Side-chain swaps in an antibody Fv against a Rhizobium DUF6894 protein

The starting design was an antibody Fv modelled against a DUF6894 domain-containing protein from Rhizobium. Every structure and every effect on binding here was a computational judgment, not a measurement.

Target: MPRYYFHVRKDGILEKDPDGTELATPGIAYEEAIKAAREIISEKVLKGDIIGDHQFEITTDDGTVAKVVPFRSSLNLG

Starting design: VH: QVQLVQSGAEVKKPGASVKVSCKAFGYTFDDHGIHWVRQAPGQGLEWVGWIFPYVNDTNYAQKFQGRVTMTRDTSISTAYMELSRLRSDDTAVYYCAREPSRDDPRYIWGQGTMVTVSS VL: DIQMTQSPSSVSASVGDRVTIACRASESISNSLNWYQQRPGKAPQLLIYAASSLQSGVPSRFSGSGSGTDFTLTINSLQPEDFATYYCQQFKTERLTFGGGTKLEIK

Computed backbone of the complex, before any changes:
């Protein structure tokens, strides 16, 4: 199974996921990132915290960026 | 028990639009992406695009940009593919397929919808 | 997009034969490859997922192998019901692509 790394970029600084996760497809990786991002934003909203321009950078074992997922893209704002 | 059931066959004239539906059963519809794939008579399989119902995100093959729109109605667990400005070479069977999950590594396919475009 | 090249485009074989179908990707896709069987007038049916994992209910005469760019589907004892077209499909990226297909004809 391919391994995907869910790195987080905050204010230009990349916080690496050292372990990664084995997932069948990049679609699953994207879907998991969106769900995680919404959960993180929900906690920030409850605390009244600033929602910044953070994002996941999903990479594979060879370091190739498979998908960039802005945390704000997890929201359905009308 | 996971199943995708598609709408019935369509006959359209060139220049018209068609909207094919794909209703999901047996899983949480919002949690999984849906691919659309077509097959012209006697031809191979061709990816049209993808939608993730959770956030209504879409990605289309370049060939279909500007003519295809993928939408969903989460209240009835249904995805849609609409193709506009139809041409005779859009005649094909259109399939929806659910993205794999952690629990099921398979793409799950609908039964297909034949769209015929003729004068 | 990742190009998938399938060979041969058609093959004629007899019941009981061993048949091998090849699929090559334009770049490494690790094991992110599925094999489908499509009978005339029917939707594609999954045979092999993740290069070598046999789908439930698929006869053990089907097997898949390979990793990276080169993949093989093997049918070890061809049966009359195996008359169909076979496709490989990559899922390394969300933009799925398919091989051109291999039509298997039984003589």
């Amino acid at each position: 199974m391919p391994r995907y790394y869910f790195h987080v970029r905050k204010d230009g600084i990349l916080e690496k996921d050292p372990d990664g996760t084995e997932l069948a497809t990049p679609g699953i990786a994207y879907e998991e990132a969106i769900k995680a991002a919404r959960e993180i934003i929900s906690e920030k909203v409850l605390k009244g915290d600033i929602i910044g321009d953070h994002q996941f950078e999903i990479t594979t074992d060879d370091g190739t960026v498979a998908k960039v997922v802005p945390f704000r893209s997890s929201l359905n704002l009308g | 028990q996971v199943q995708l059931v598609q709408s019935g066959a369509e006959v359209k004239k060139p220049g018209a639009s068609v909207k094919v539906s794909c209703k999901a059963f047996g899983y949480t519809f919002d949690d999984h992406g849906i691919h659309w794939v077509r097959q012209a008579p006697g031809q191979g399989l061709e990816w049209v695009g993808w939608i993730f119902p959770y956030v209504n995100d879409t990605n289309y093959a370049q060939k279909f940009q500007g003519r295809v729109t993928m939408t969903r109605d989460t209240s009835i667990s249904t995805a849609y593919m609409e193709l506009s400005r139809l041409r005779s070479d859009d005649t094909a069977v259109y399939y929806c397929a659910r993205e794999p999950s952690r629990d099921d590594p398979r793409y799950i396919w609908g039964q297909g919808t034949m769209v015929t475009v003729s004068s | 997009d990742i190009q998938m090249t399938q060979s041969p485009s058609s093959v004629s074989a007899s019941v009981g034969d061993r048949v091998t179908i090849a699929c090559r990707a334009s770049e490494s896709i690790s094991n992110s490859l599925n094999w489908y069987q499509q009978r005339p007038g029917k939707a594609p049916q999954l045979l092999i997922y993740a290069a070598s994992s046999l789908q439930s209910g698929v006869p053990s005469r089907f097997s898949g192998s390979g990793s990276g760019t080169d993949f093989t589907l093997t049918i070890n004892s061809l049966q009359p019901e195996d008359f169909a077209t076979y496709y490989c499909q990559q899922f390394k990226t969300e933009r799925l692509t398919f091989g051109g297909g291999t039509k298997l004809e039984i003589k």

Binder residues carry H: for the heavy chain or L: for the light chain, and target residues have no prefix. Numbering runs sequentially along each chain.

The heavy chain lay along a target helix. In CDR-H2, H:W50, H:F52, H:Y54 and H:V55 together covered Y30, E31, I34, K35 and R38, while H:D57 hydrogen-bonded to Y30. H:D31 in CDR-H1 formed a salt bridge with K35, and CDR-H3 sat by L23 and T25, just ahead of the helix. From CDR-L3, L:F91 rested on A24 and T25, and L:E94 paired with K67.

The first variant combined N to G at position H:56, F to Y at position L:91 and K to Y at position L:92. It ranked worse than the start, which remained the working design. H:N56 in CDR-H2 had made no lasting contact, and L:K92 had only grazed Y4 and P26. The variant could not be placed reliably on the target, so contacts did not explain the result.

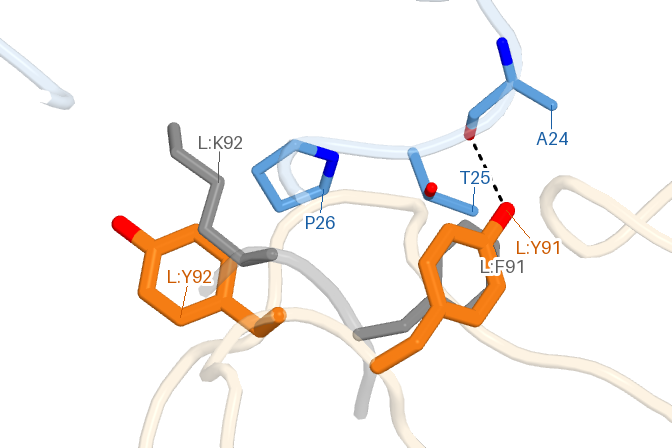
F to Y at L:91 and K to Y at L:92 near A24, T25 and P26, with old side chains gray, new ones orange and target residues blue. Here and below, any dashes link polar atoms that lie close in one sampled model; the discussion ignores those that don't recur across predictions.

Next, Y to I at position H:54 accompanied F to Y at position L:91 and K to Y at position L:92. This variant ranked better and became the working design. H:I54 kept the tyrosine's contacts with I34, K35 and R38 and its backbone hydrogen bonds to R38 and N76, so these needed no aromatic ring. L:Y91 still lay on A24 and T25, and L:Y92 brushed P26. Elsewhere, H:D57 gained a salt bridge with K67 and L:N31 a hydrogen bond to the M1 backbone, while CDR-H1 lost its backbone hydrogen bonds to the helix. Since the first variant had the same light-chain swaps, the difference lay in having H:I54, keeping H:N56, or both.

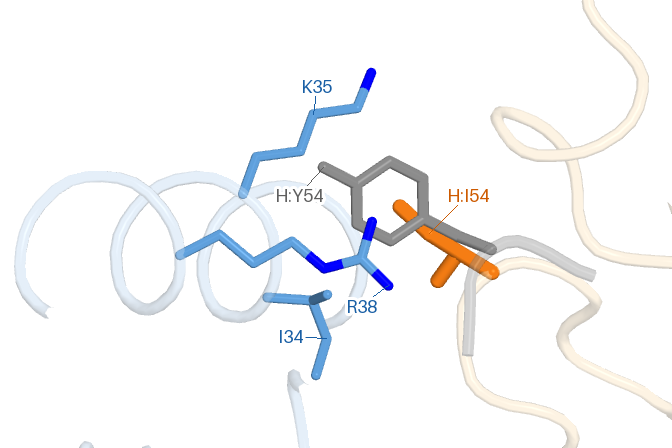
Y to I at H:54, with target I34, K35 and R38.

The swap of D to E at position H:57 was predicted to destabilize the complex greatly and was dropped. The aspartate had lain against Y30, hydrogen-bonded to it and paired with K67. With glutamate, no dependable pose emerged. The charge was unchanged, which suggested that an extra methylene carried the carboxylate beyond the spot where it could serve both partners.

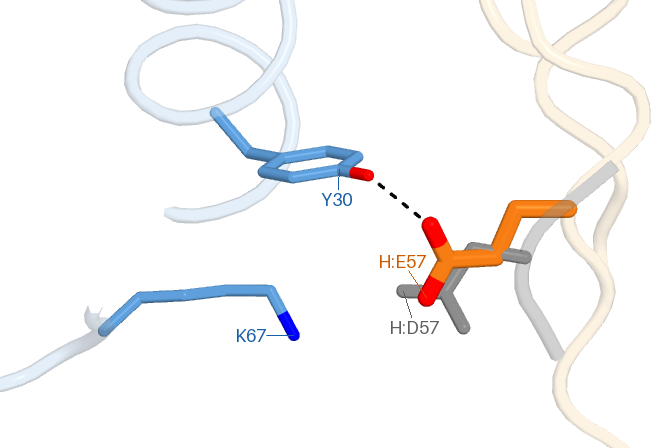
D to E at H:57, beside target Y30 and K67.

With E to F at position L:94, the Fv was expected to be a far stronger binder, and it became the working design. The glutamate's salt bridge with K67 gave way to a ring that packed against P26, G27, Y30, A66 and K67, and H:F52 now reached G27 as well. Covering this largely nonpolar patch between helix and strand was probably worth more than the ion pair, particularly as K67 still had H:D57 for a partner.

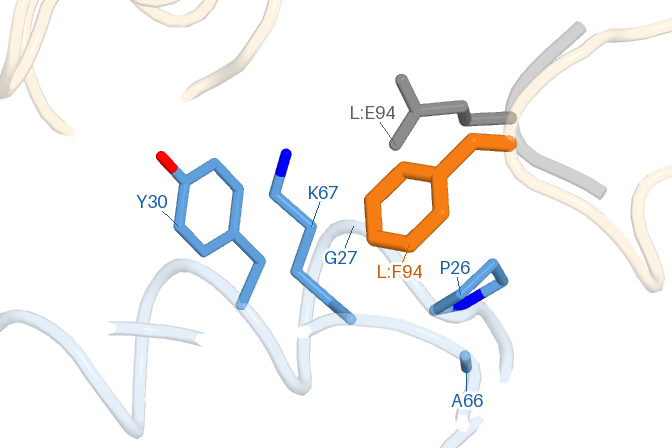
E to F at L:94, among target P26, G27, Y30, A66 and K67.

Y to A at position L:91 together with F to D at position L:94 was strongly disfavored by the calculation and was discarded. Alanine only skimmed A24, T25 and P26, where tyrosine had rested on the first two. Aspartate retained just a faint touch on P26 from the phenylalanine's whole patch. The loss of CDR-L3 packing was the likely cause, though the cost could not be divided between the swaps.

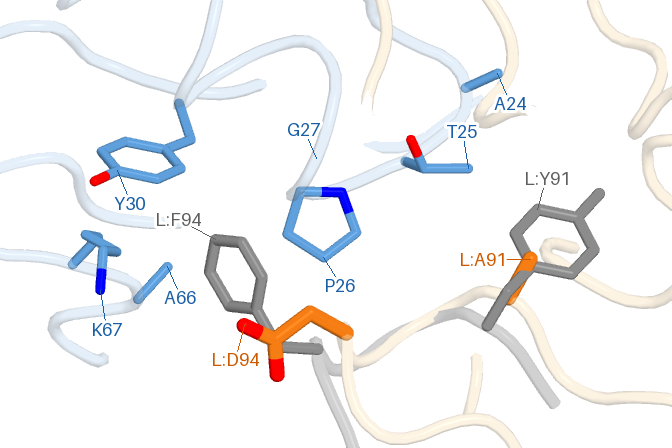
F to D at L:94 and Y to A at L:91, with target A24 to G27, Y30, A66 and K67.

Pairing D to S at position H:31 with F to D at position L:94 ranked far worse, and the working design stood. Serine exchanged the K35 salt bridge for a hydrogen bond to E31. L:D94 again left the patch mostly uncovered, and H:F52 lost G27. Its presence in both this variant and the previous one pointed to the aspartate, without clearing the serine.

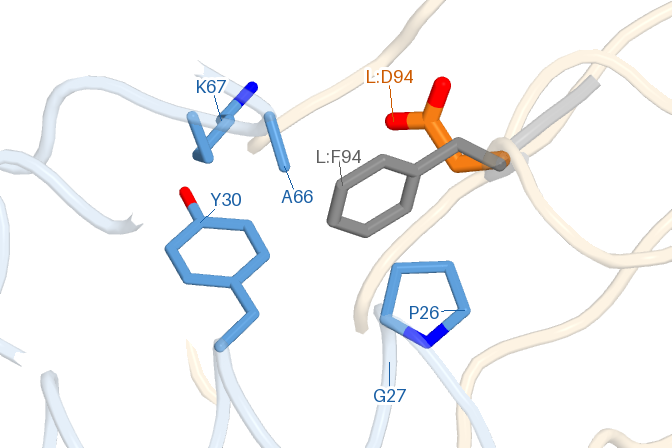
F to D at L:94, with target P26, G27, Y30, A66 and K67.

A variant with D to N at position H:31, V to L at position H:55 and P to M at position H:100 was predicted to diminish binding sharply and was set aside. Neutral asparagine lost the K35 salt bridge and scarcely reached E31. Leucine kept the valine's contacts with I34 and S74, and methionine in CDR-H3 kept the proline's with T25, but H:I54 came away from I34 and K35. Lost charge pairing, crowding in CDR-H2 or a looser CDR-H3 could each have contributed.

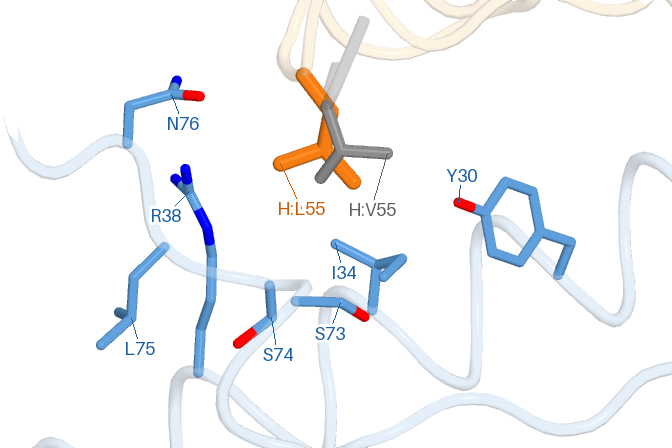
V to L at H:55, with target Y30, I34, R38 and S73 to N76.

Then came D to S at position H:31, D to S at position H:57 and Y to S at position L:91. The result was expected to be a weaker binder and was not kept. H:S57 preserved the hydrogen bond and packing with Y30, but the salt bridges to K35 and K67 were gone, and L:S91 made only glancing contact around T25. Serine apparently could stand in as a hydrogen-bond partner, while supplying neither charge nor bulk.

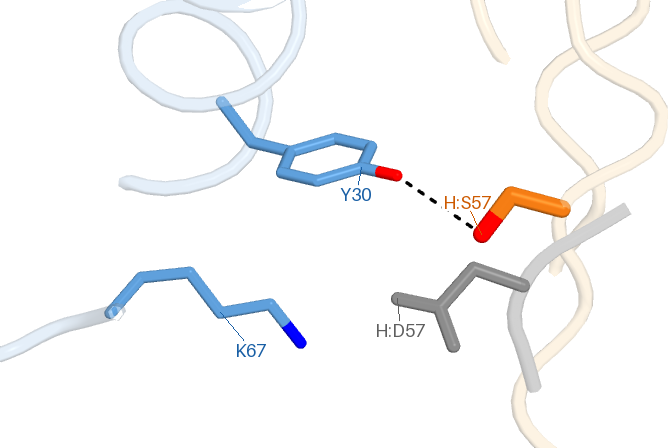
D to S at H:57, beside target Y30 and K67.

The calculation heavily disfavored F to R at position H:52 combined with S to L at position H:101, so neither was carried forward. The phenylalanine had spanned G27, Y30 and E31, whereas arginine lay on Y30 and formed a salt bridge with E31. Position H:101 in CDR-H3 stayed at the fringe near I28. A plausible reading was that the new ion pair did not repay the loss of a flat ring against the helix, although the leucine may have had its own cost.

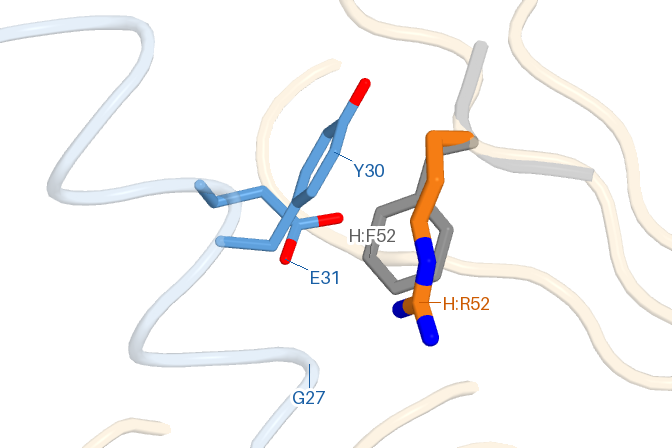
F to R at H:52, with target G27, Y30 and E31.

I to G at position H:54, V to L at position H:55 and F to D at position L:94 together ranked far worse and were dropped. No trustworthy pose was found. The swaps removed the side chain lying along I34, K35 and R38 as well as the ring by Y30, so the variant probably lacked nonpolar contact in both regions.

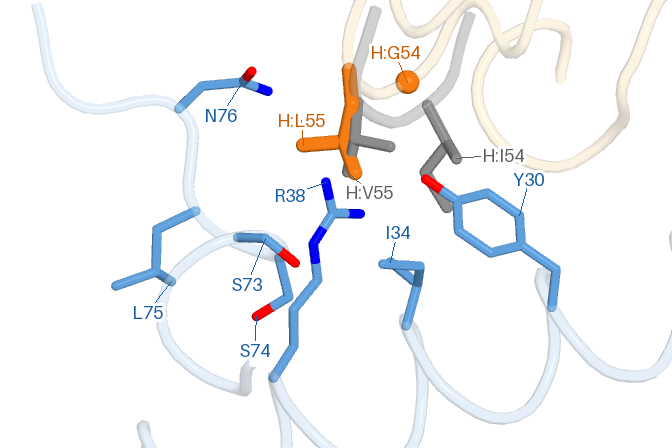
V to L at H:55 and I to G at H:54, with target Y30, I34, R38 and S73 to N76.

Y to P at position L:92 with F to I at position L:94 was predicted to destabilize the complex severely, leaving the working design unchanged. There, L:Y92 had come to rest on P2 while L:F94 filled its patch. The variant's placement was too uncertain to read. Proline may have bent CDR-L3, or branched isoleucine may have been a poor substitute for the ring despite being hydrophobic.

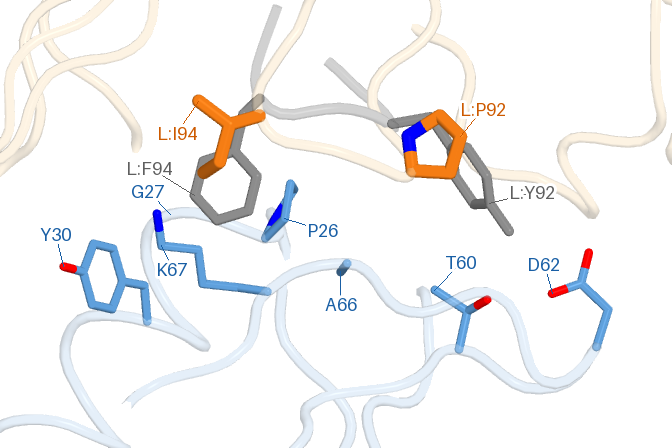
F to I at L:94 and Y to P at L:92, with target P26, G27, Y30, T60, D62, A66 and K67.

On its own, Y to K at position L:92, a return to the starting residue, ranked worse, and tyrosine was retained. Lysine gave up P2 for fleeting contact with Y4 and P26, and L:N31 lost its hydrogen bond to M1. This isolated a benefit of the tyrosine, whose ring probably helped hold the target's N-terminus against the light chain.

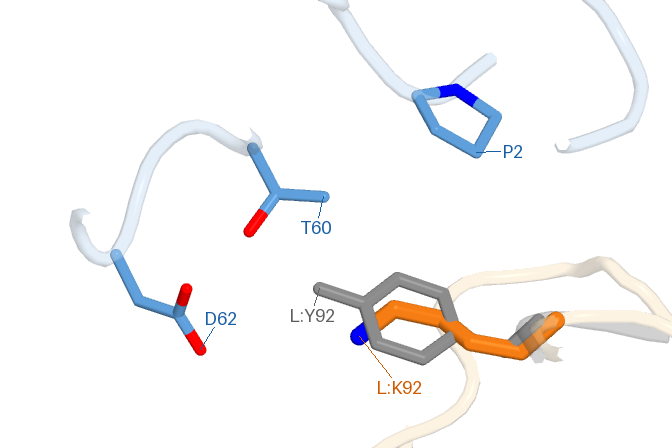
Y to K at L:92, with target P2, T60 and D62.

N to D at position L:31 left predicted binding about the same and was not adopted. Either side chain at this CDR-L1 site hydrogen-bonded to the M1 backbone, so the added charge seemed to matter little. L:Y91 lost contact with A24 at no evident cost.

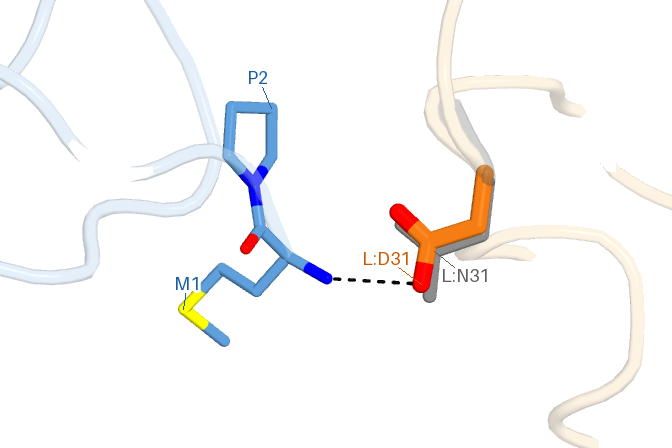
N to D at L:31, beside target M1 and P2.

T to D at position H:28 with Y to F at position H:107 was predicted to boost binding, and this became the working design. Position H:28 in CDR-H1 made no persistent contact before or after, and the CDR-H3 swap removed a marginal touch on T25. Elsewhere, H:I54 gained contact with E31, while H:D31 came close to that residue's like charge. The contacts did not clearly explain the gain, and neither swap was tested alone.

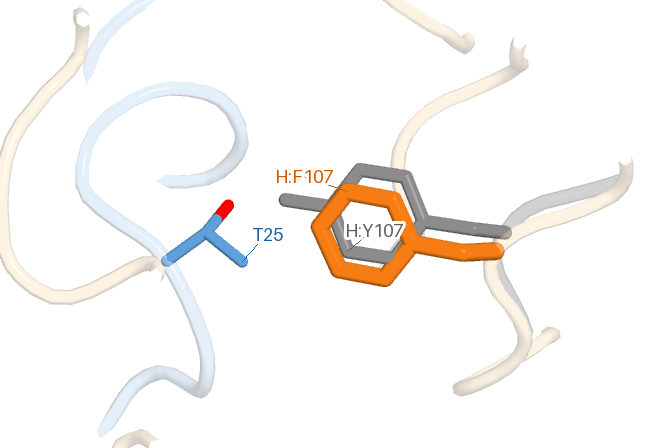
Y to F at H:107, near target T25.

Combining E to K at position H:99, S to F at position H:101 and F to E at position L:94 gave what was expected to be a far weaker binder, and it was discarded. It had no reliable pose. The swaps reversed the charge of the CDR-H3 residue that hydrogen-bonded to T25, added bulk near I28 and removed the L:94 ring. The earlier comparison of glutamate and phenylalanine at L:94 made that reversal a likely contributor.

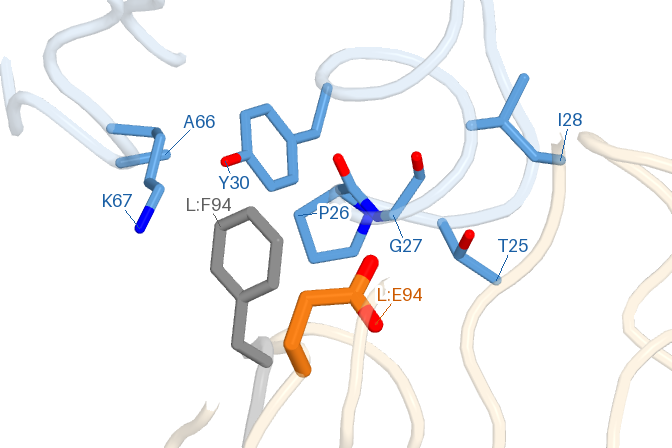
F to E at L:94, laid onto the earlier design's pose, with target T25 to I28, Y30, A66 and K67.

The best design overall carried H:D28, H:I54, H:F107, L:Y91, L:Y92 and L:F94. It ranked far better than the start, and its interface was predicted with confidence.

Final design: VH: QVQLVQSGAEVKKPGASVKVSCKAFGYDFDDHGIHWVRQAPGQGLEWVGWIFPIVNDTNYAQKFQGRVTMTRDTSISTAYMELSRLRSDDTAVYYCAREPSRDDPRFIWGQGTMVTVSS VL: DIQMTQSPSSVSASVGDRVTIACRASESISNSLNWYQQRPGKAPQLLIYAASSLQSGVPSRFSGSGSGTDFTLTINSLQPEDFATYYCQQYYTFRLTFGGGTKLEIK

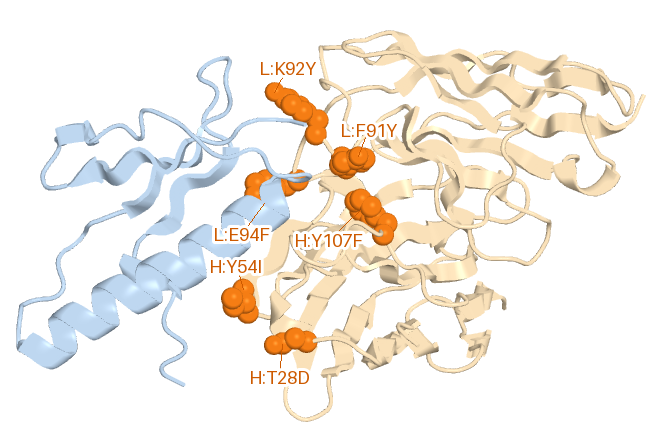
The whole final complex, with the target pale blue, the binder pale orange and side chains that differ from the start as orange spheres.

For this target, the predictions most clearly favored phenylalanine at L:94, covering P26, G27, Y30, A66 and K67. Single swaps also supported a short acid at H:57, between Y30 and K67, and tyrosine at L:92 against P2. Asparagine and aspartate served about equally at L:31. Evidence from combined swaps was less direct, but it favored keeping nonpolar H:F52, H:I54 and H:V55 along the helix, an acid at H:31 facing K35, and H:E99, H:P100 and an aromatic L:91 around T25. H:D28 and H:F107 were favored as a pair, for unclear reasons. The predictions argued against an acid at L:94, a longer acid at H:57 and lysine at L:92, and against combinations that traded the interface's rings for small or charged side chains.